The target was a MobA/VirD2-like nuclease domain-containing protein from Schaedlerella arabinosiphila, with this sequence: MKKERLCKNINVNGYDNPDAIDKTIGYIYRTNDKSPLPIYCYGCIEWPPTYDRLIKEYHLVRETSQTNTSDQQLMHFIISFNIPVQNVTEIHFHFSDDIAKLFCNEYQICYSYHTDNGHPHFHYIVSTTSYIDGKPFLSNDRMSCYESQIYSLANTYGFIFLLERVVENV

The starting design was a 66-residue minibinder: QPKYRPVPRPTPTDDPEAGKTLDDLLDMLANYEENGEDEADVKKRVFRLIKKIIENRRNSDYLEEV

Structure prediction before any mutation:
Amino acid sequence: MKKERLCKNINVNGYDNPDAIDKTIGYIYRTNDKSPLPIYCYGCIEWPPTYDRLIKEYHLVRETSQTNTSDQQLMHFIISFNIPVQNVTEIHFHFSDDIAKLFCNEYQICYSYHTDNGHPHFHYIVSTTSYIDGKPFLSNDRMSCYESQIYSLANTYGFIFLLERVVENV
Amino acid sequence: QPKYRPVPRPTPTDDPEAGKTLDDLLDMLANYEENGEDEADVKKRVFRLIKKIIENRRNSDYLEEV
Repeated sequence: MKKERLCKNINVNGYDNPDAIDKTIGYIYRTNDKSPLPIYCYGCIEWPPTYDRLIKEYHLVRETSQTNTSDQQLMHFIISFNIPVQNVTEIHFHFSDDIAKLFCNEYQICYSYHTDNGHPHFHYIVSTTSYIDGKPFLSNDRMSCYESQIYSLANTYGFIFLLERVVENV
Repeated sequence: QPKYRPVPRPTPTDDPEAGKTLDDLLDMLANYEENGEDEADVKKRVFRLIKKIIENRRNSDYLEEV
């Protein structure tokens, strides 16, 4: 059976502004639109989650950490499926939720499902402050470990990752 | 088209520290001067409570998947 292609975009740079959490969570849930998207998250303090309170929870972990030395507020990545939107099934949603579960043992994570640009894709926002020990999540050994787990998980679903191209001028 | 998978509702806890609410935590940070407490000490205590709350919820989420 031919494996389904995926794209991944991990963007930690440019998320060091103090309002990055507020703006990025607002963006992925389209909180300024007529029909904001539902919240999916792990590592929530409050149930049910709401947009403004989830933002406060991300800030609270950062504010109360004694060991976070990084200005990076969050990690944002995208998992995109190279299929038409009408071909999305619950298998894609199960896989996407399982990705979030990989992070939740140490980090707050939330995600949303998007269908713009004609391809189904999932946006993930990971807090870069560990709720376990308060230390920063940096693109180093920890991210390599998570990437390995994401690749292994995709393989069990029959998915493969393709290298993501950087599109600079179009 | 399949709907989004919902986040599982957390299982209630009998641990009083894991039962703190977001408002409880915010109040601790807002009131430390009035209570004669050091800010760094209150932050450490709030962080410890956050960890307990999140870890308790995570374990409950795993059980609900079965």

The site had two parts. The binder's helices covered target Ile45, a helical face bearing Leu60, Val61 and Thr64, and the loop around Tyr131. Its N-terminus and first strand ran across target Tyr40, Trp47 and Phe93. All structures and binding effects described here came from modelling, and none was measured in an experiment.

The first mutant, Tyr4Met/Pro6Leu, was predicted to be advantageous relative to the start. Binder Tyr4 had rested against target Pro38, Tyr40 and Phe93. Methionine kept the two aromatic partners, reached Glu90 and made a backbone hydrogen bond to Tyr40. Pro6 had made no lasting contact, whereas leucine met target Tyr42 and Trp47. Flexible, nonpolar side chains plausibly suited this aromatic surface, though the two contributions could not be separated. This mutant became the running best.

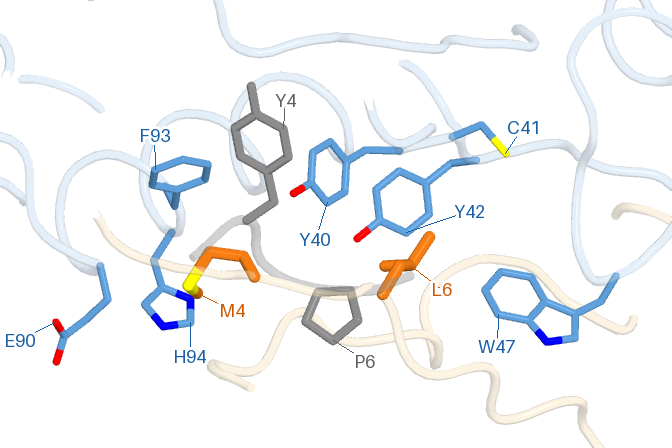
Tyr4Met/Pro6Leu near target Tyr40, Tyr42, Trp47 and Phe93, with old side chains in gray, new ones in orange and target residues in blue. Only one of the repeated predictions is pictured each time, with dashes for its possible hydrogen bonds; the description keeps to bonds found in a majority of the models.

Ile50Glu/Arg58Gln/Asp61Lys was predicted to be damaging and was set aside. Glu50 gained a hydrogen bond to target Thr64, but it put a carboxylate among Ile45, Leu60 and Val61, where shedding water was probably costly. Binder position 58 traded target Asn105 for hydrogen bonds to Cys104 and Tyr131. Lys61 touched target Trp47 but gave up the aspartate's contact with Tyr42 and its hydrogen bond to Lys101.

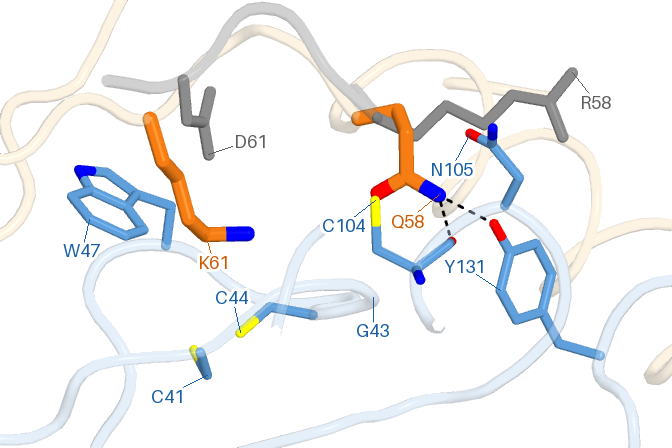
Arg58Gln and Asp61Lys with target Trp47, Cys104, Asn105 and Tyr131.

For Leu49Ile/Asp61Ile/Glu65Pro, the prediction was advantageous. Binder position 49 stayed off the target. On the second strand, Ile61 lost the hydrogen bond to target Lys101 but lay against Trp47 as well as Tyr42, a natural setting for a hydrocarbon side chain. Glu65 had sat near the like charge of target Glu90, and proline replaced that repulsion with a simple contact. Either change could have helped, and all three mutations were carried into the new running best.

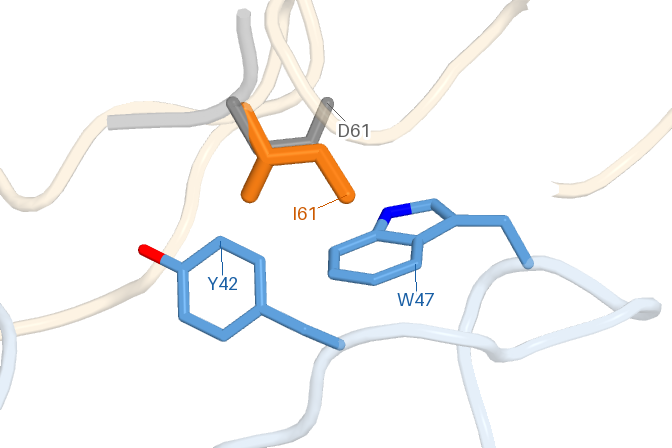
Asp61Ile beside target Tyr42 and Trp47.

Asn35Asp/Arg57Asn was predicted to be damaging. Neither residue at binder position 35 engaged the target. Arg57 had hydrogen-bonded to the backbone of target Cys44 and Ile45, and the shorter asparagine reached only Cys44. That lost reach was the more direct explanation, although the binder's N-terminal contacts also thinned.

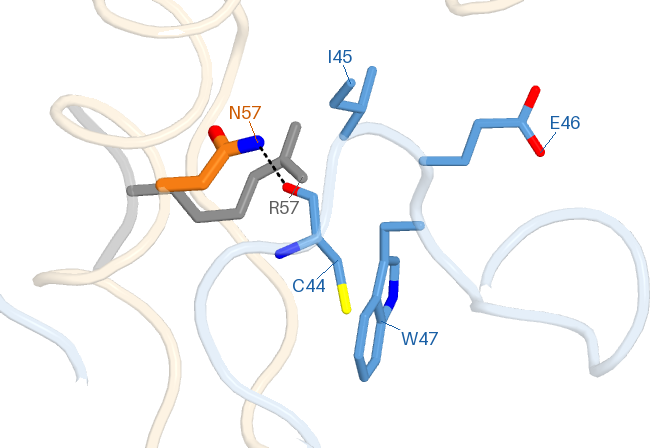
Arg57Asn at the target loop from Cys44 to Trp47.

A damaging effect was also predicted for Val7Lys/Leu26Tyr/Arg48Glu. Binder positions 7 and 48 were clear of the target both before and after, and Tyr26 touched target Leu60 as leucine had. A few interactions shifted elsewhere, but the contacts offered no clear explanation.

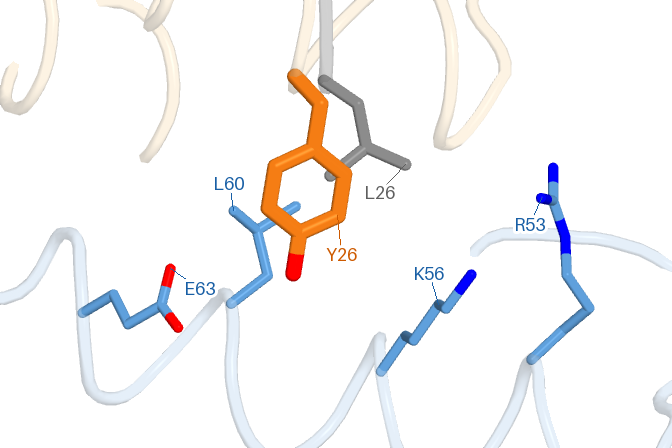
Leu26Tyr near target Lys56 and Leu60.

Pro8Gln/Leu26Tyr was predicted to be tolerated, with no gain to displace the running best. Gln8 retained proline's contact with target Trp47. Tyr26 kept target Leu60 and this time also lay along Lys56, hydrogen-bonding to its backbone. Since tyrosine could be accommodated, suspicion for the previous result moved to the charge changes at binder positions 7 and 48.

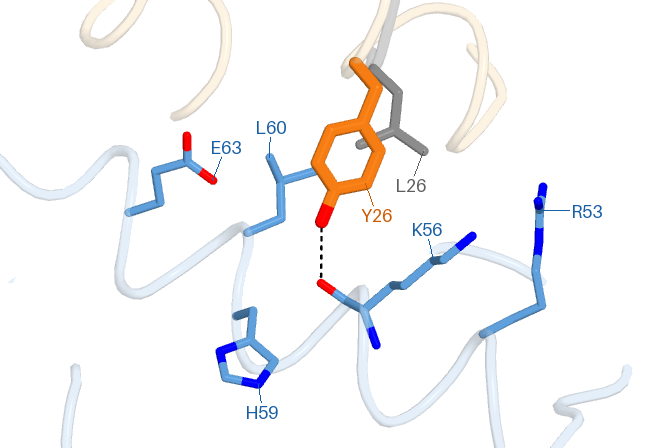
Leu26Tyr with target Lys56, His59 and Leu60.

Leu6Tyr/Lys51Trp/Arg58Tyr, which introduced aromatic rings at all three positions, was predicted to be damaging. Tyr6 kept most of leucine's neighbours and hydrogen-bonded to the backbone of target Cys41, while Trp51 added target Tyr131 to the lysine's contact with Ile132. Tyr58 settled against target Cys104, abandoning the arginine's hydrogen bonds to Asn105 and Tyr131. Nearby, binder Met4 lost target His94 and binder Glu55 lost Ile132, so the added bulk may have disturbed the fit.

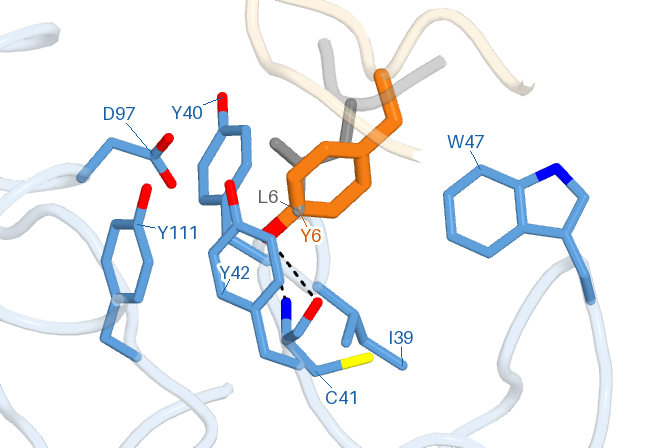
Leu6Tyr among target Tyr40, Cys41, Tyr42 and Trp47.

The prediction for Lys44Ala/Arg57Asn was damaging as well. Binder Lys44 had leaned on target Gln66, which alanine only grazed. Asn57 again held the backbone of target Cys44 but not Ile45. Seeing the same loss alongside different companion mutations strengthened the case for arginine, though the substitution was never tested alone.

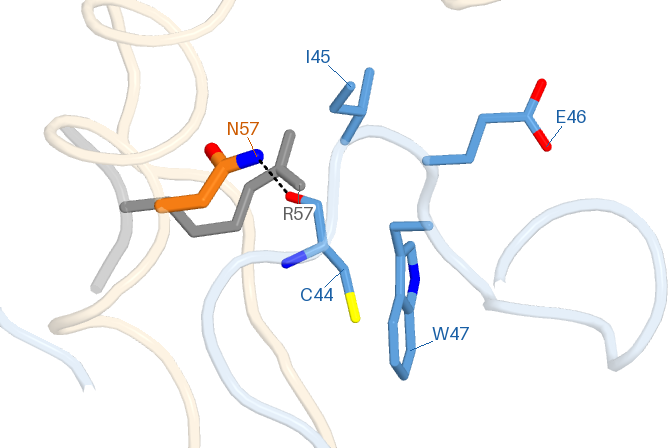
Arg57Asn next to target Cys44 and Ile45.

Pro8Gln/Arg58Ile was predicted to be tolerated and left the running best in place. Gln8 again stayed with target Trp47. Ile58 gave up the hydrogen bonds to target Asn105 and Tyr131 and instead met Tyr42 and Cys104. Those bonds therefore looked replaceable by nonpolar contact, and their loss alone was unlikely to explain the result for the mutant carrying Tyr58.

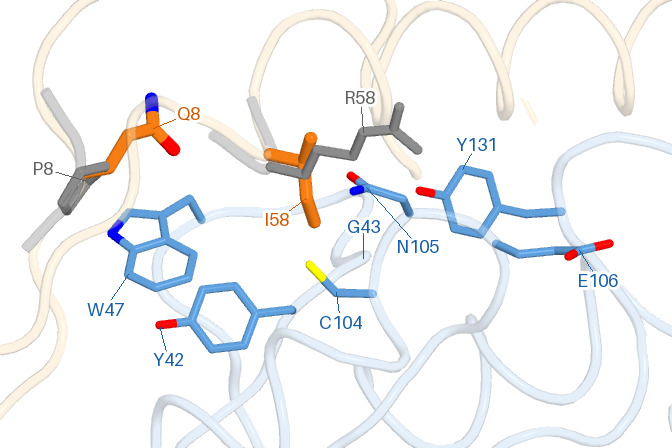
Arg58Ile and Pro8Gln with target Tyr42, Trp47, Cys104 and Asn105.

Met4Gln/Phe47His/Ile54Lys was predicted to have a damaging effect. Gln4 lost the Tyr40 backbone bond and the contacts with Phe93 and His94, scarcely brushing target Glu90. Binder Phe47 had spanned target Thr64, Ser65 and the loop from Tyr131 to Gly134, but histidine kept only Thr64 and Tyr131, hydrogen-bonding to both. Lys54 added to isoleucine's footprint a salt bridge with target Glu57 and a hydrogen bond to the Gly43 backbone. The new polar bonds apparently did not repay the lost hydrophobic cover.

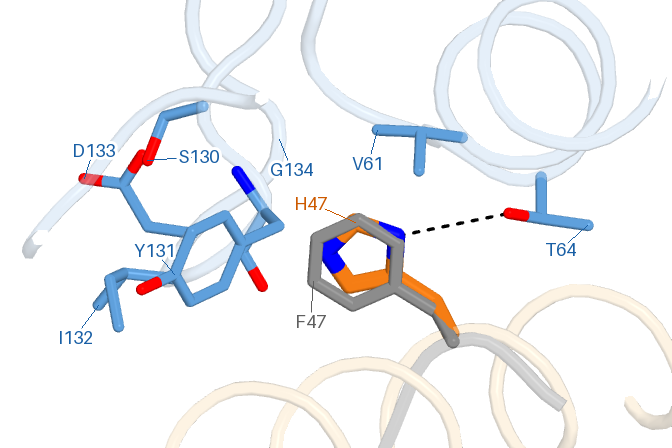
Phe47His between target Thr64 and the loop from Ser130 to Gly134.

Gln1Trp/Leu25Trp/Leu26Asp was predicted to be severely damaging. Binder Gln1 had hydrogen-bonded to target Tyr113 and the Val85 backbone, whereas tryptophan simply lay against Phe93 and Tyr113. Trp25 kept leucine's partners, target Ile45 and Leu60, while Asp26 left Leu60 for a salt bridge with Lys56. Binder Ile50 also lost target Val61. Crowding at position 25 and a charge beside the hydrophobic patch may together have unsettled the helices.

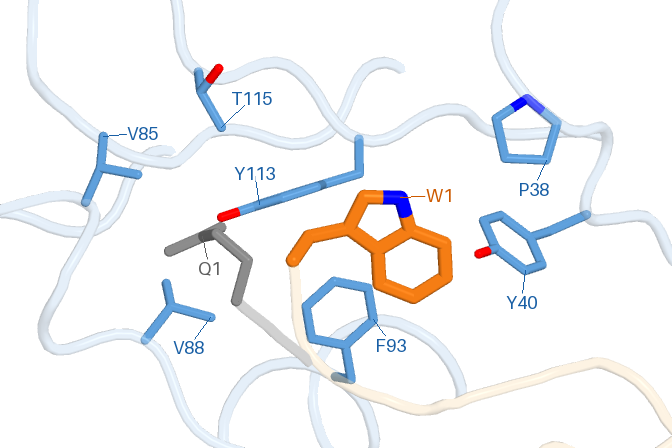
Gln1Trp near target Val85, Phe93 and Tyr113.

Pro2Ala/Ile54Leu came out as tolerated in the prediction, and the running best stood. Ala2 lost proline's contacts with target Val88, Thr89, Glu90 and Phe93, only skimming Pro38 and Tyr40, and binder Gln1 let go too. Leu54 kept target Gly43 and Tyr131 and added Cys44 and Ile45. Either the N-terminal tip mattered little or the leucine compensated for it.

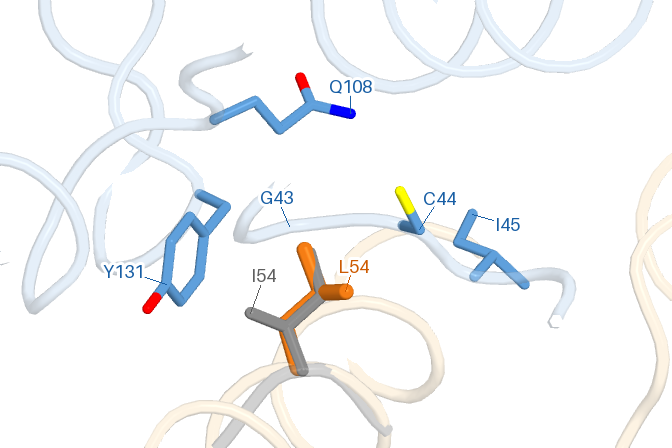
Ile54Leu among target Gly43, Cys44, Ile45 and Tyr131.

Met4Asp/Leu6Ile/Lys43Arg was predicted to be damaging. Asp4 lost methionine's contacts and brought a negative charge close to target Glu90. Ile6 retained none of leucine's partners, and the binder's second strand made new contacts, including backbone pairing between binder Tyr62 and target Cys41. Arg43 swapped the lysine's contact with target Thr64 for a hydrogen bond to the Glu63 backbone. Repulsion at position 4 could plausibly have dislodged the first strand.

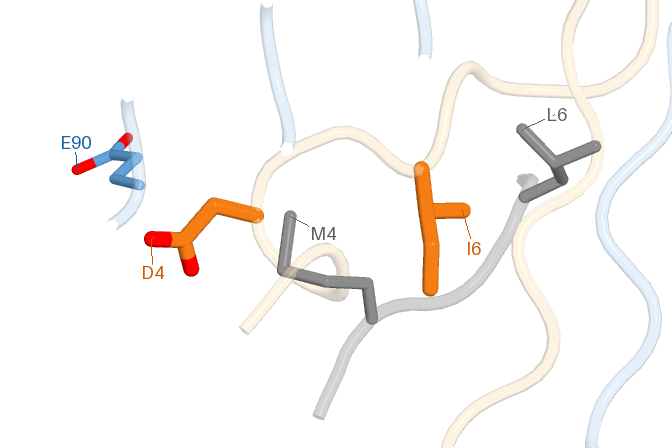
Met4Asp and Leu6Ile with target Glu90, the old binder laid onto the new pose.

Met4Trp/Leu6Ile/Ile61Trp likewise drew a damaging prediction. Here Ile6 kept all of leucine's partners, so its earlier detachment was probably not intrinsic to isoleucine. Trp4 preserved the backbone bond to target Tyr40 but lost His94, and Trp61 spread beyond Tyr42 and Trp47 to target Cys41 and Cys44. Binder Gln1 came away. With so much contact retained, the cause was unclear, though the large rings may have fitted awkwardly.

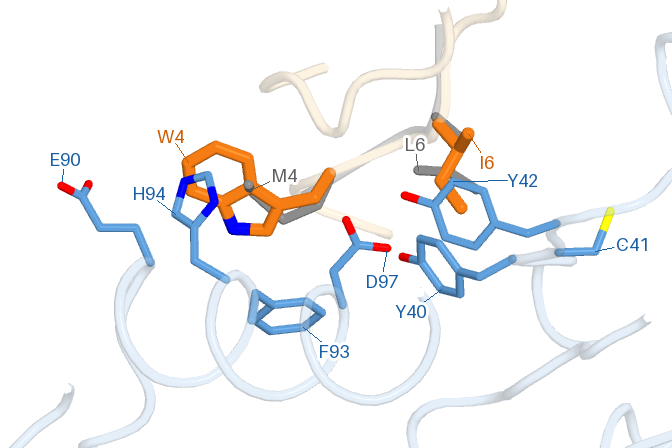
Leu6Ile and Met4Trp with target Tyr40, Tyr42, Glu90, Phe93 and His94.

Gln1Glu/Glu55Ile was predicted to be tolerated, without improving on the running best. Glu1 still hydrogen-bonded to target Tyr113 but lost the Val85 backbone, as expected if glutamine's amide had been the donor. Ile55 touched target Ile132 just as glutamate had, suggesting that this contact did not depend on charge.

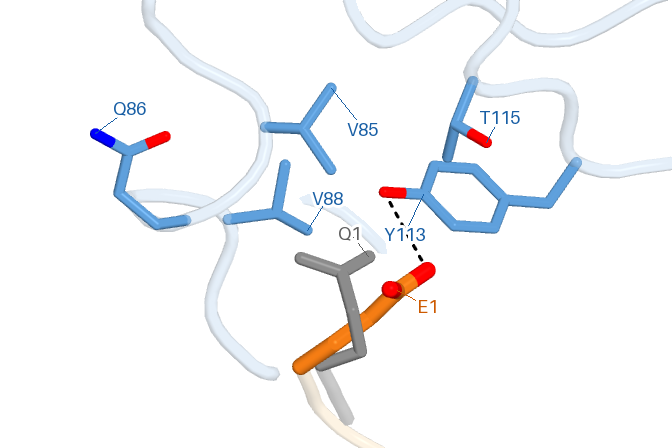
Gln1Glu near target Val85 and Tyr113.

Pro2Val/Pro8Gln was also predicted to be tolerated and was not carried forward. Val2 kept proline's contacts apart from target Val88, and Gln8 remained against target Trp47. Binder Gln1 detached at no evident cost, supporting the idea that the very tip contributed little.

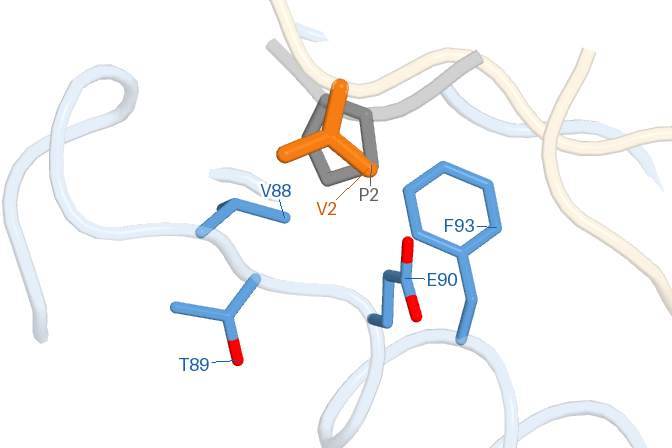
Pro2Val beside target Val88, Thr89, Glu90 and Phe93.

The best design overall combined Tyr4Met/Pro6Leu with Leu49Ile/Asp61Ile/Glu65Pro. It was predicted to be advantageous over the start and had a confidently modelled interface. Its sequence was: QPKMRLVPRPTPTDDPEAGKTLDDLLDMLANYEENGEDEADVKKRVFRIIKKIIENRRNSIYLEPV

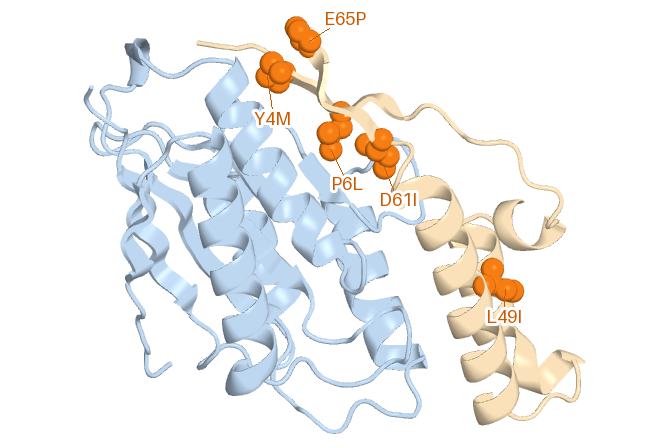
The final complex, with the target pale blue, the binder pale orange and the side chains that differ from the start as orange spheres.

Taken together, and mostly from mutations tested in groups, the predictions favored medium-sized hydrophobic side chains over the target's aromatic surface. Binder Met4 and Leu63 covered the region around target Tyr40, Phe93 and His94, while Leu6 and Ile61 covered Tyr42 and Trp47. Neutral residues were preferred at binder positions 4 and 65, close to target Glu90.

On the helices, the predictions favored keeping Leu25 and Ile50 over target Ile45 and Leu60, Phe47 against the Tyr131 loop, and isoleucine or leucine at position 54. The polar residue with the best support was binder Arg57, long enough to reach the backbone of both target Cys44 and Ile45. Binder positions 1, 2, 8, 55 and 58 allowed some latitude, and position 26 accepted tyrosine. The changes to avoid, by these predictions, were charged or polar replacements within the hydrophobic patches and larger rings in place of aliphatic side chains at positions 4, 6, 25 and 61, even when they brought a new hydrogen bond, salt bridge or wider footprint.